Mutations in a nanobody modelled against UPF0235 protein DYQ86_13920

Target, UPF0235 protein DYQ86_13920 (possibly a single domain of it): MKSPEREPLPFLRQTAEGVTLAVRAQPGAKKTSVLGIYGEGASAQLKIAVQAPPIEGRANEALIAFLADAFSLPRRDVTLVAGETHRSKVFLLRGLTLPQAEQTVARQK

Starting nanobody, numbered sequentially like the target: QVQLVETGGGLVQPGGSLRLSCTASGFTFSRYIMTWYRQAPGKQRELVAVIDSNNGYTNYTDSVRGRFTISRDNTKNMVYLQMNSLKPEDTAVYYCNVLFDRSWGQGTQVTVSS

In silico complex, binder last:
Amino acid sequence: MKSPEREPLPFLRQTAEGVTLAVRAQPGAKKTSVLGIYGEGASAQLKIAVQAPPIEGRANEALIAFLADAFSLPRRDVTLVAGETHRSKVFLLRGLTLPQAEQTVARQK
Amino acid sequence: QVQLVETGGGLVQPGGSLRLSCTASGFTFSRYIMTWYRQAPGKQRELVAVIDSNNGYTNYTDSVRGRFTISRDNTKNMVYLQMNSLKPEDTAVYYCNVLFDRSWGQGTQVTVSS
């Protein structure tokens, strides 16, 4: 929009508090996992199948747990900031920089 | 364990082309989003291109958009980067990787010089 130059992972965006992640949730899965990328351009979302009953609070909790593990963050640093009752959701990943989020960040095991 | 082997780099003149290949093993390749990164001397590694698990979505950093094409072959566990219209600023070591993974191969050197 402001520039034709776009980041390759537009579902990740830098903020003052960390990085936001745009998610398209698909509930009712047997296992929570990344399915791919939904949509195009600046509106692209990370599509995640969610193992939870189709009860809004349960899917959100499952996503927070999944994202906290994926980004090696405490759960308190992963908060849902938009889309509580919608499949299109935005999570804040507190304390990350965009380069950290763009690189695969996993806890050493 | 994840293993990634990049090949296809070399020395090329400006305007030339190269095709990079990445052979992946140690994980269920077809289920993962794959990426190419590059790192020029003295600079941070930067994300260049991304491809979803089924060739349905690709995206690129703006400096290579329209010149580079990422693709994959899930039957061979391969990801590719076709690089056309190469410029000196594309000179770097190129790495493939799995999105959200920290396992890196040795990379393949691309040098664009007259």

All structures and mutational effects were inferred from computational prediction rather than measured.

Trial 1 introduced R102K in CDR3, and the binder was predicted to bind about as well as before. The arginine had rested against the target's V105, whereas the lysine lay against the target's R107. One long, positive side chain apparently served as well as the other, and the starting design remained the running best.

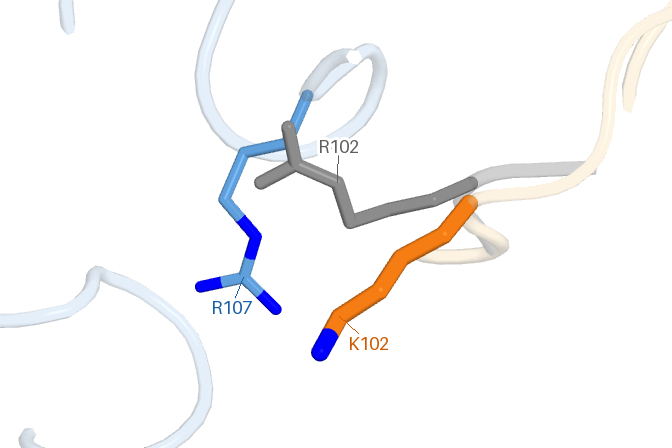
R102K near target R107, with the old side chain in gray, the new one in orange and target residues in blue. Only one of the repeated predictions is pictured each time, with dashes for its possible hydrogen bonds; some don't hold up in repeat predictions, and the text doesn't count them.

In trial 2, the pairing of Y57N in CDR2 with L99I in CDR3 was predicted to lower affinity. The binder's Y57 had contacted target I37 and A44, and its L99 had contacted target L9. The variant could not be placed reliably on the target. Removing the aromatic ring or moving the leucine's branch may have cost hydrophobic contact, but the two effects could not be separated. Neither mutation was kept.

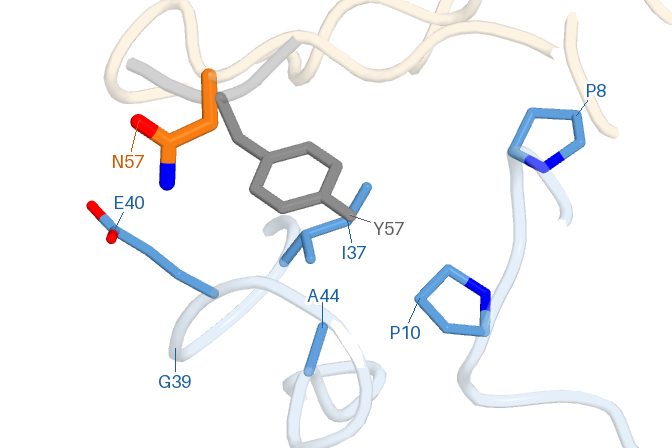
Y57N with target P8, P10, I37 and A44.

Trial 3 modelled Y32P in CDR1, which appeared to enhance binding greatly. The tyrosine had made no consistent contact, but the proline sat against L35 and G36 on a target strand. In CDR2, the binder's N54 and N55 gained hydrogen bonds to the same strand, at the backbone of L35 and I37, and its R102 formed a salt bridge with target D69. Binder Y57 left target A44, and binder N59 lost its hydrogen bond to target P8. A compact, rigid proline may have shaped CDR1 so that both loops could settle against the strand. This variant became the running best.

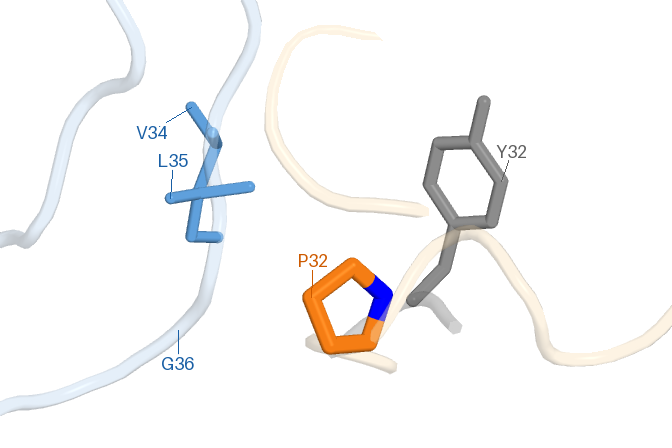
Y32P beside target V34, L35 and G36.

With L99F in trial 4, the binder was expected to bind no differently. The leucine in CDR3 had touched target L9 and V105, and the larger phenylalanine also reached F11 and L46. Elsewhere, binder R102 gained target K109, but binder P32, N54 and Y57 lost contacts with target G36, L35 and P10, respectively. The gains and losses may have cancelled, and leucine was retained.

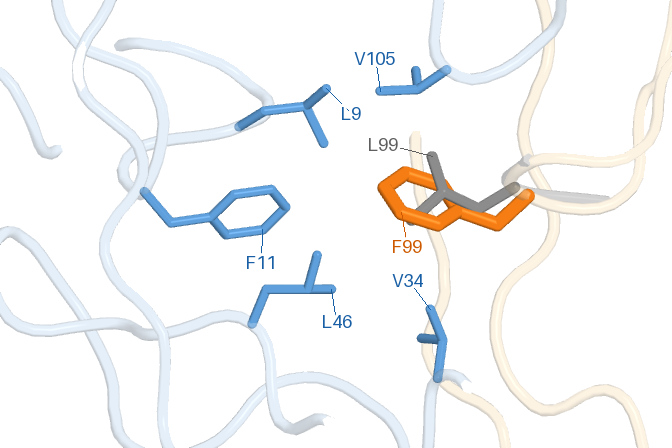
L99F among target L9, F11, L46 and V105.

The trial 5 variant, V50M in CDR2 with R102D, was predicted to preserve affinity. The valine had covered target P8 and L9, while the longer methionine covered L9 and I37. R102 had made a salt bridge and a backbone hydrogen bond with target D69, at the price of lying near the like-charged R107. The aspartate gave up D69 and lay against target R107 and K109, plausibly a suitable setting for a negative charge. Either mutation could have masked an effect of the other, and neither was carried forward.

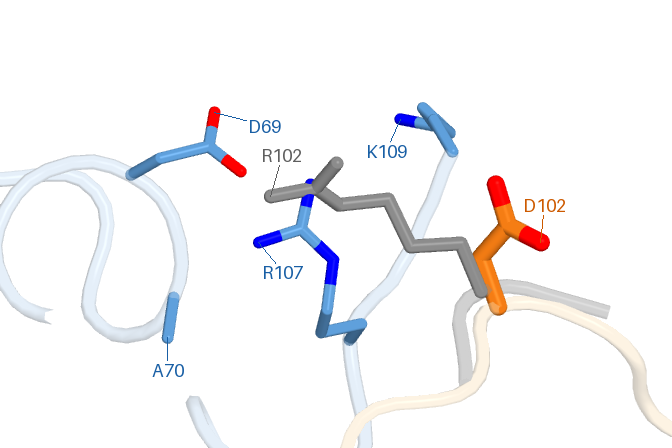
R102D with target D69, A70, R107 and K109.

Trial 6 modelled R102E alone, and it appeared to impair binding. The glutamate exchanged the arginine's bonds to target D69 for a salt bridge with target R107. The binder's V50, N54 and Y57 also lost contacts with target P8, L35 and P10, respectively. Because the preceding variant had given up D69 without a net penalty, these wider losses may have mattered, or V50M may have compensated there. The running best was unchanged.

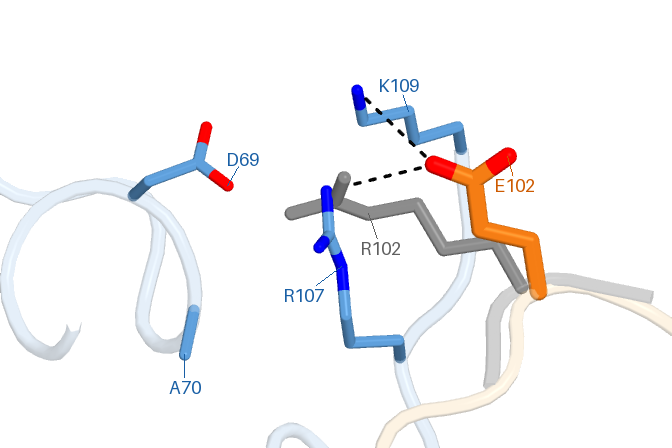
R102E with target D69, A70, R107 and K109.

In trial 7, N54S in CDR2 was predicted to make the nanobody bind better. The asparagine had been hydrogen bonded to the backbone of target L35, whereas the serine only grazed L35 and G36, and binder P32 lost its contact with G36. The contacts did not explain the gain, although a smaller side chain may have fitted more easily beside the strand. N54S joined Y32P in the running best.

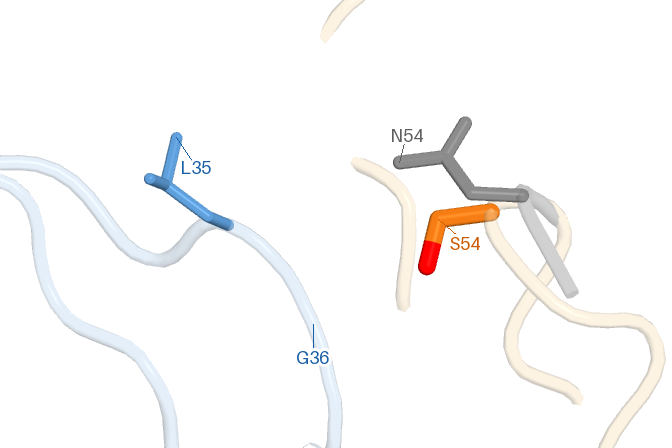
N54S beside target L35 and G36.

The CDR2 mutation D52Q, in trial 8, was predicted to be strongly affinity-lowering. Like the aspartate, the glutamine hydrogen bonded to the backbone of target I37, and it also pressed against G36 and I37. However, binder N55 and Y57 lost hydrogen bonds to target I37 and E7, and binder F100 lost target F66. New contacts from binder P32 and D62 did not make up for this. The longer, neutral side chain may have displaced its neighbours, and it was discarded.

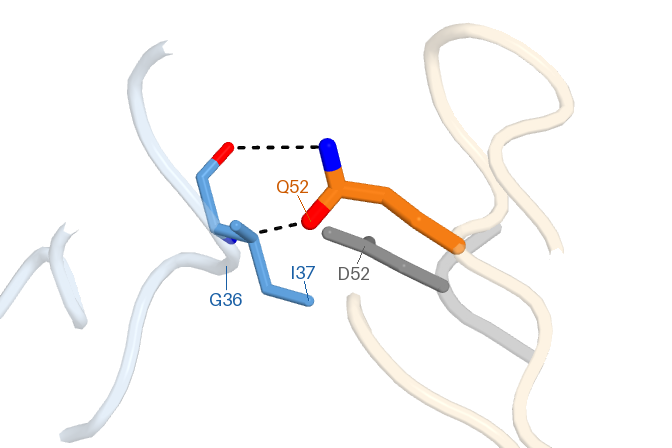
D52Q against target G36 and I37.

Trial 9 modelled D52S, which appeared to impair binding. The serine also kept the hydrogen bond to target I37, and binder S54 added another, while binder Y37 and D62 gained contacts with target Q103 and R6. Yet binder Y57 again lost its bond to target E7, and binder F100 lost both F66 and A70 on a target helix. A bond to I37 was evidently not enough, suggesting that the aspartate's shape and charge both counted. D52 was retained.

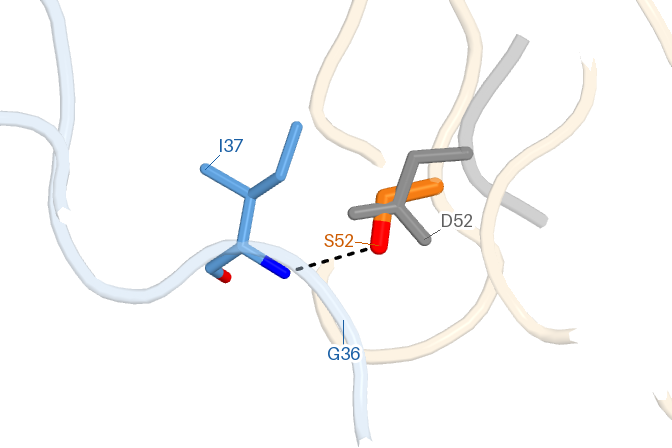
D52S against target G36 and I37.

In trial 10, Y57F and N59Y together were predicted to make binding much weaker. Both CDR2 residues had held the target's N-terminal segment. Binder Y57 had hydrogen bonded to the backbone of E7 and P8 and contacted P10 and I37, while binder N59 had bonded to the backbone of E5 and E7 and contacted P8. No dependable bound arrangement emerged for the variant. Loss of the tyrosine hydroxyl, the added bulk at position 59, or both could have broken this network, and the pair was dropped.

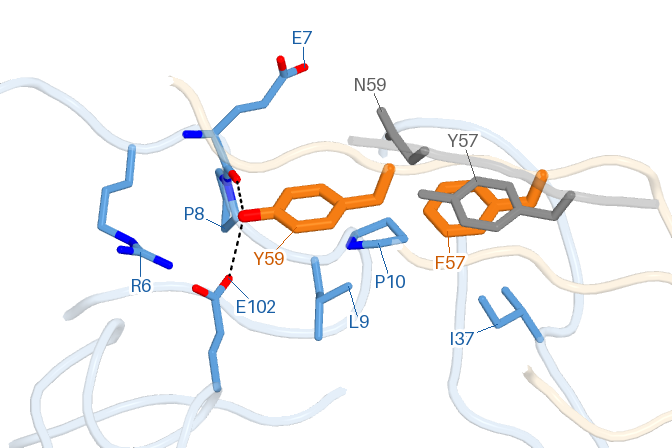
Y57F and N59Y near target R6, E7, P8, P10 and I37.

The trial 11 variant, V98A with R102K in CDR3, was predicted to be affinity-enhancing. Neither valine nor alanine at position 98 touched the target consistently. The lysine kept the salt bridge with target D69 but not the arginine's backbone hydrogen bond, and binder D52 gained contact with target G36. An indirect effect on loop shape was possible, but neither mutation could be credited alone, since R102K had been neutral only in an earlier background where position 102 did not reach D69. Both entered the running best.

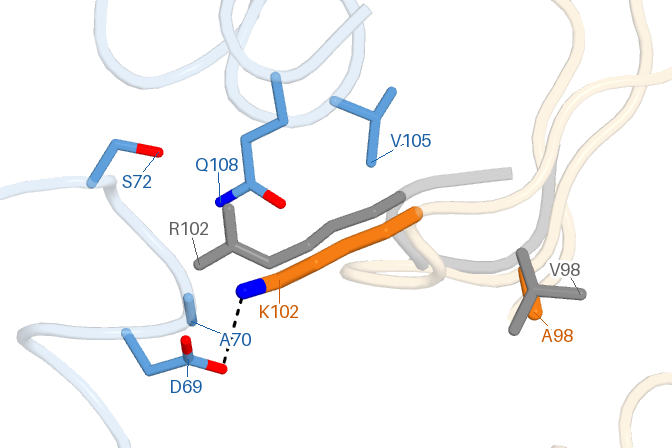
V98A and R102K with target D69, A70, V105 and Q108.

Trial 12 modelled N97F with F100W in CDR3, and the pair appeared to impair binding severely. Position 97 made no lasting contact with either side chain. Binder F100 had occupied a hydrophobic pocket formed by target V34, L46, F66, A70, F71 and T104. The tryptophan kept these contacts except F66, and binder Y57 lost its hydrogen bonds to target E7 and P8. The larger ring may have seated poorly, or F97 may have distorted the loop. Neither was kept.

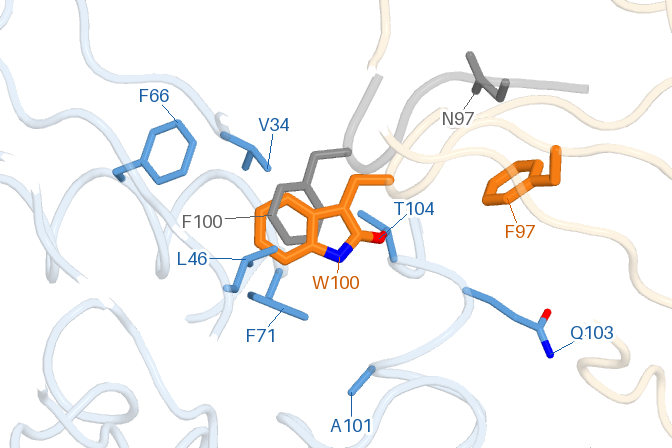
N97F and F100W with target V34, L46, F66, F71 and T104.

In trial 13, D52I with the reversion K102R was expected to make the nanobody bind far worse. The isoleucine touched target I37, but its nonpolar side chain could not replace the aspartate's hydrogen bond. The arginine bonded to the backbone of target D69 and A70 in place of the lysine's salt bridge. Binder N55 and Y57 lost their hydrogen bonds to the target, while binder Q44 and L99 gained contacts. Earlier results made D52I the likelier cause, although it was not tested alone. The running best stood.

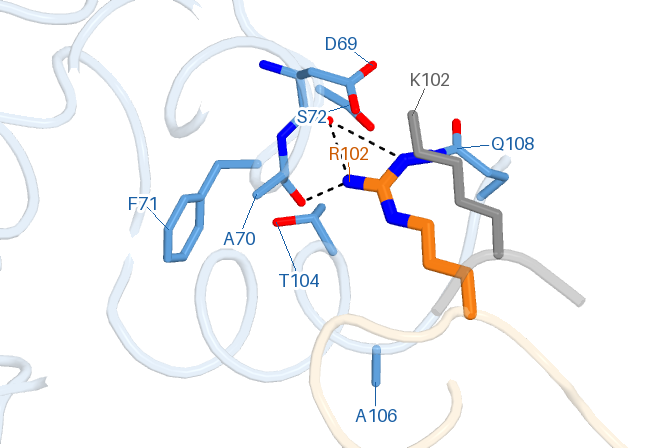
K102R with target D69, A70, F71 and T104.

The CDR2 mutation N55I, in trial 14, was predicted to preserve affinity. The asparagine's hydrogen bond to the backbone of target I37 gave way to nonpolar contact with the same residue. Binder P32 and L99 gained target V34 and L9, and binder D52 lost target G36. Packing seemed able to stand in for the hydrogen bond here, but without an improvement N55 was retained.

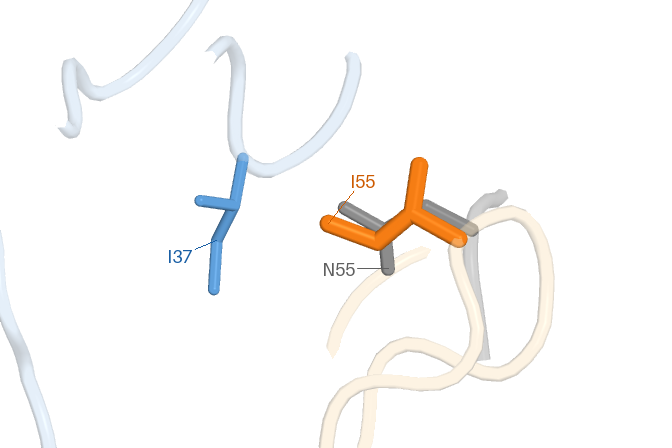
N55I beside target I37.

Trial 15 modelled P32V, which appeared to impair binding greatly. The proline had lain against target L35 and G36, and with valine the position of the binder on the target became uncertain. Valine is similar in size and also nonpolar, so its poor result, like tyrosine's, suggested that proline's ring and backbone constraint were what mattered. P32 stayed.

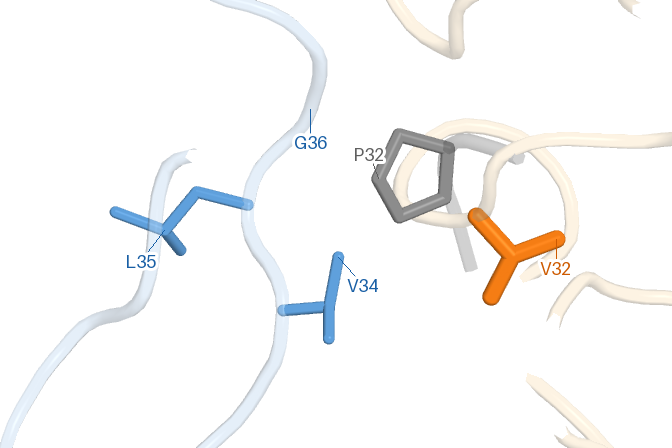
P32V beside target V34, L35 and G36.

In trial 16, D52E was predicted to make the nanobody bind much less well. The glutamate kept the negative charge and the contacts with target G36 and I37, but lost the hydrogen bond to the I37 backbone. One extra methylene probably carried the carboxylate out of position, so charge alone did not suffice. The mutation was not kept.

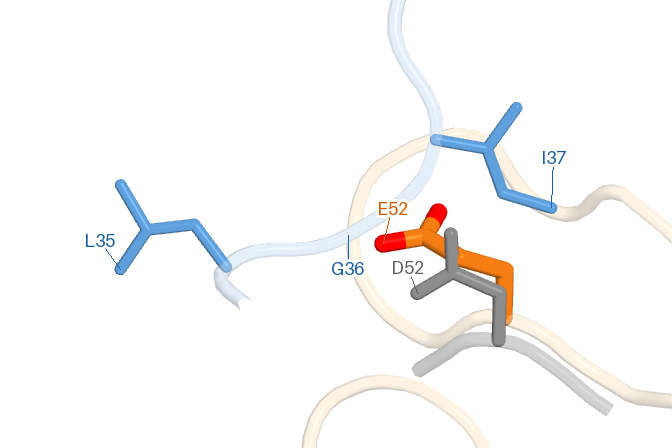
D52E beside target L35, G36 and I37.

The trial 17 variant, D52Y with A98S, was predicted to lower affinity sharply. The tyrosine gave up the aspartate's bond to target I37, bonded instead to the backbone of target P8, and contacted F11 and I37. Position 98 still had no regular contact. Binder Q44 gained target Q103, but binder N55 and Y57 lost their hydrogen bonds to the target. The bulky ring may have pushed these neighbours aside, although a contribution from A98S could not be excluded. Neither mutation was adopted.

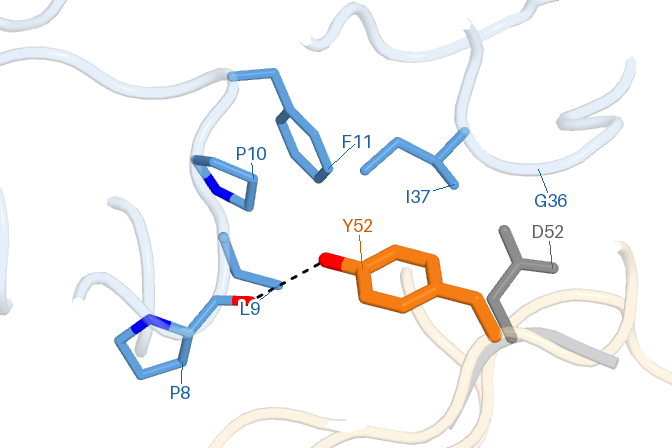
D52Y with target P8, F11, G36 and I37.

The best design overall came from trial 11 and carried Y32P, N54S, V98A and R102K. It had a confidently modelled interface and was predicted to bind far better than the starting nanobody.

Its sequence was: QVQLVETGGGLVQPGGSLRLSCTASGFTFSRPIMTWYRQAPGKQRELVAVIDSSNGYTNYTDSVRGRFTISRDNTKNMVYLQMNSLKPEDTAVYYCNALFDKSWGQGTQVTVSS

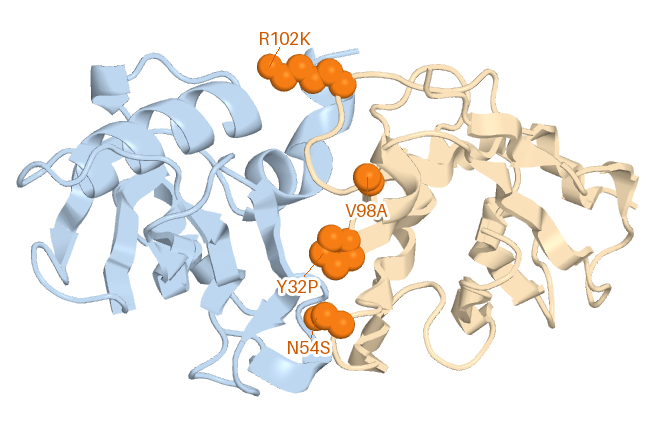
The whole final complex, with the target in pale blue, the binder in pale orange and the side chains that differ from the start as orange spheres.

Overall, the predictions favored a close fit to the target strand from V34 to I37, with proline at binder position 32, aspartate at 52 and serine rather than asparagine at 54. Along the target's N-terminal segment, they favored keeping binder Y57 and N59 as hydrogen-bond partners for the backbone, while the unvaried framework residues L47, D62 and R65 added packing and polar contacts. In CDR3, they favored phenylalanine at 100 for the target's hydrophobic pocket and lysine at 102 facing target D69, adopted together with alanine at 98. Binder positions 55 and 99 tolerated other hydrophobic side chains without predicted gain. The predictions disfavored replacing P32 or D52, even with similar residues, and placing glutamate at 102. They also disfavored the variants that altered Y57 and N59 or enlarged F100, although those mutations were tested only in pairs.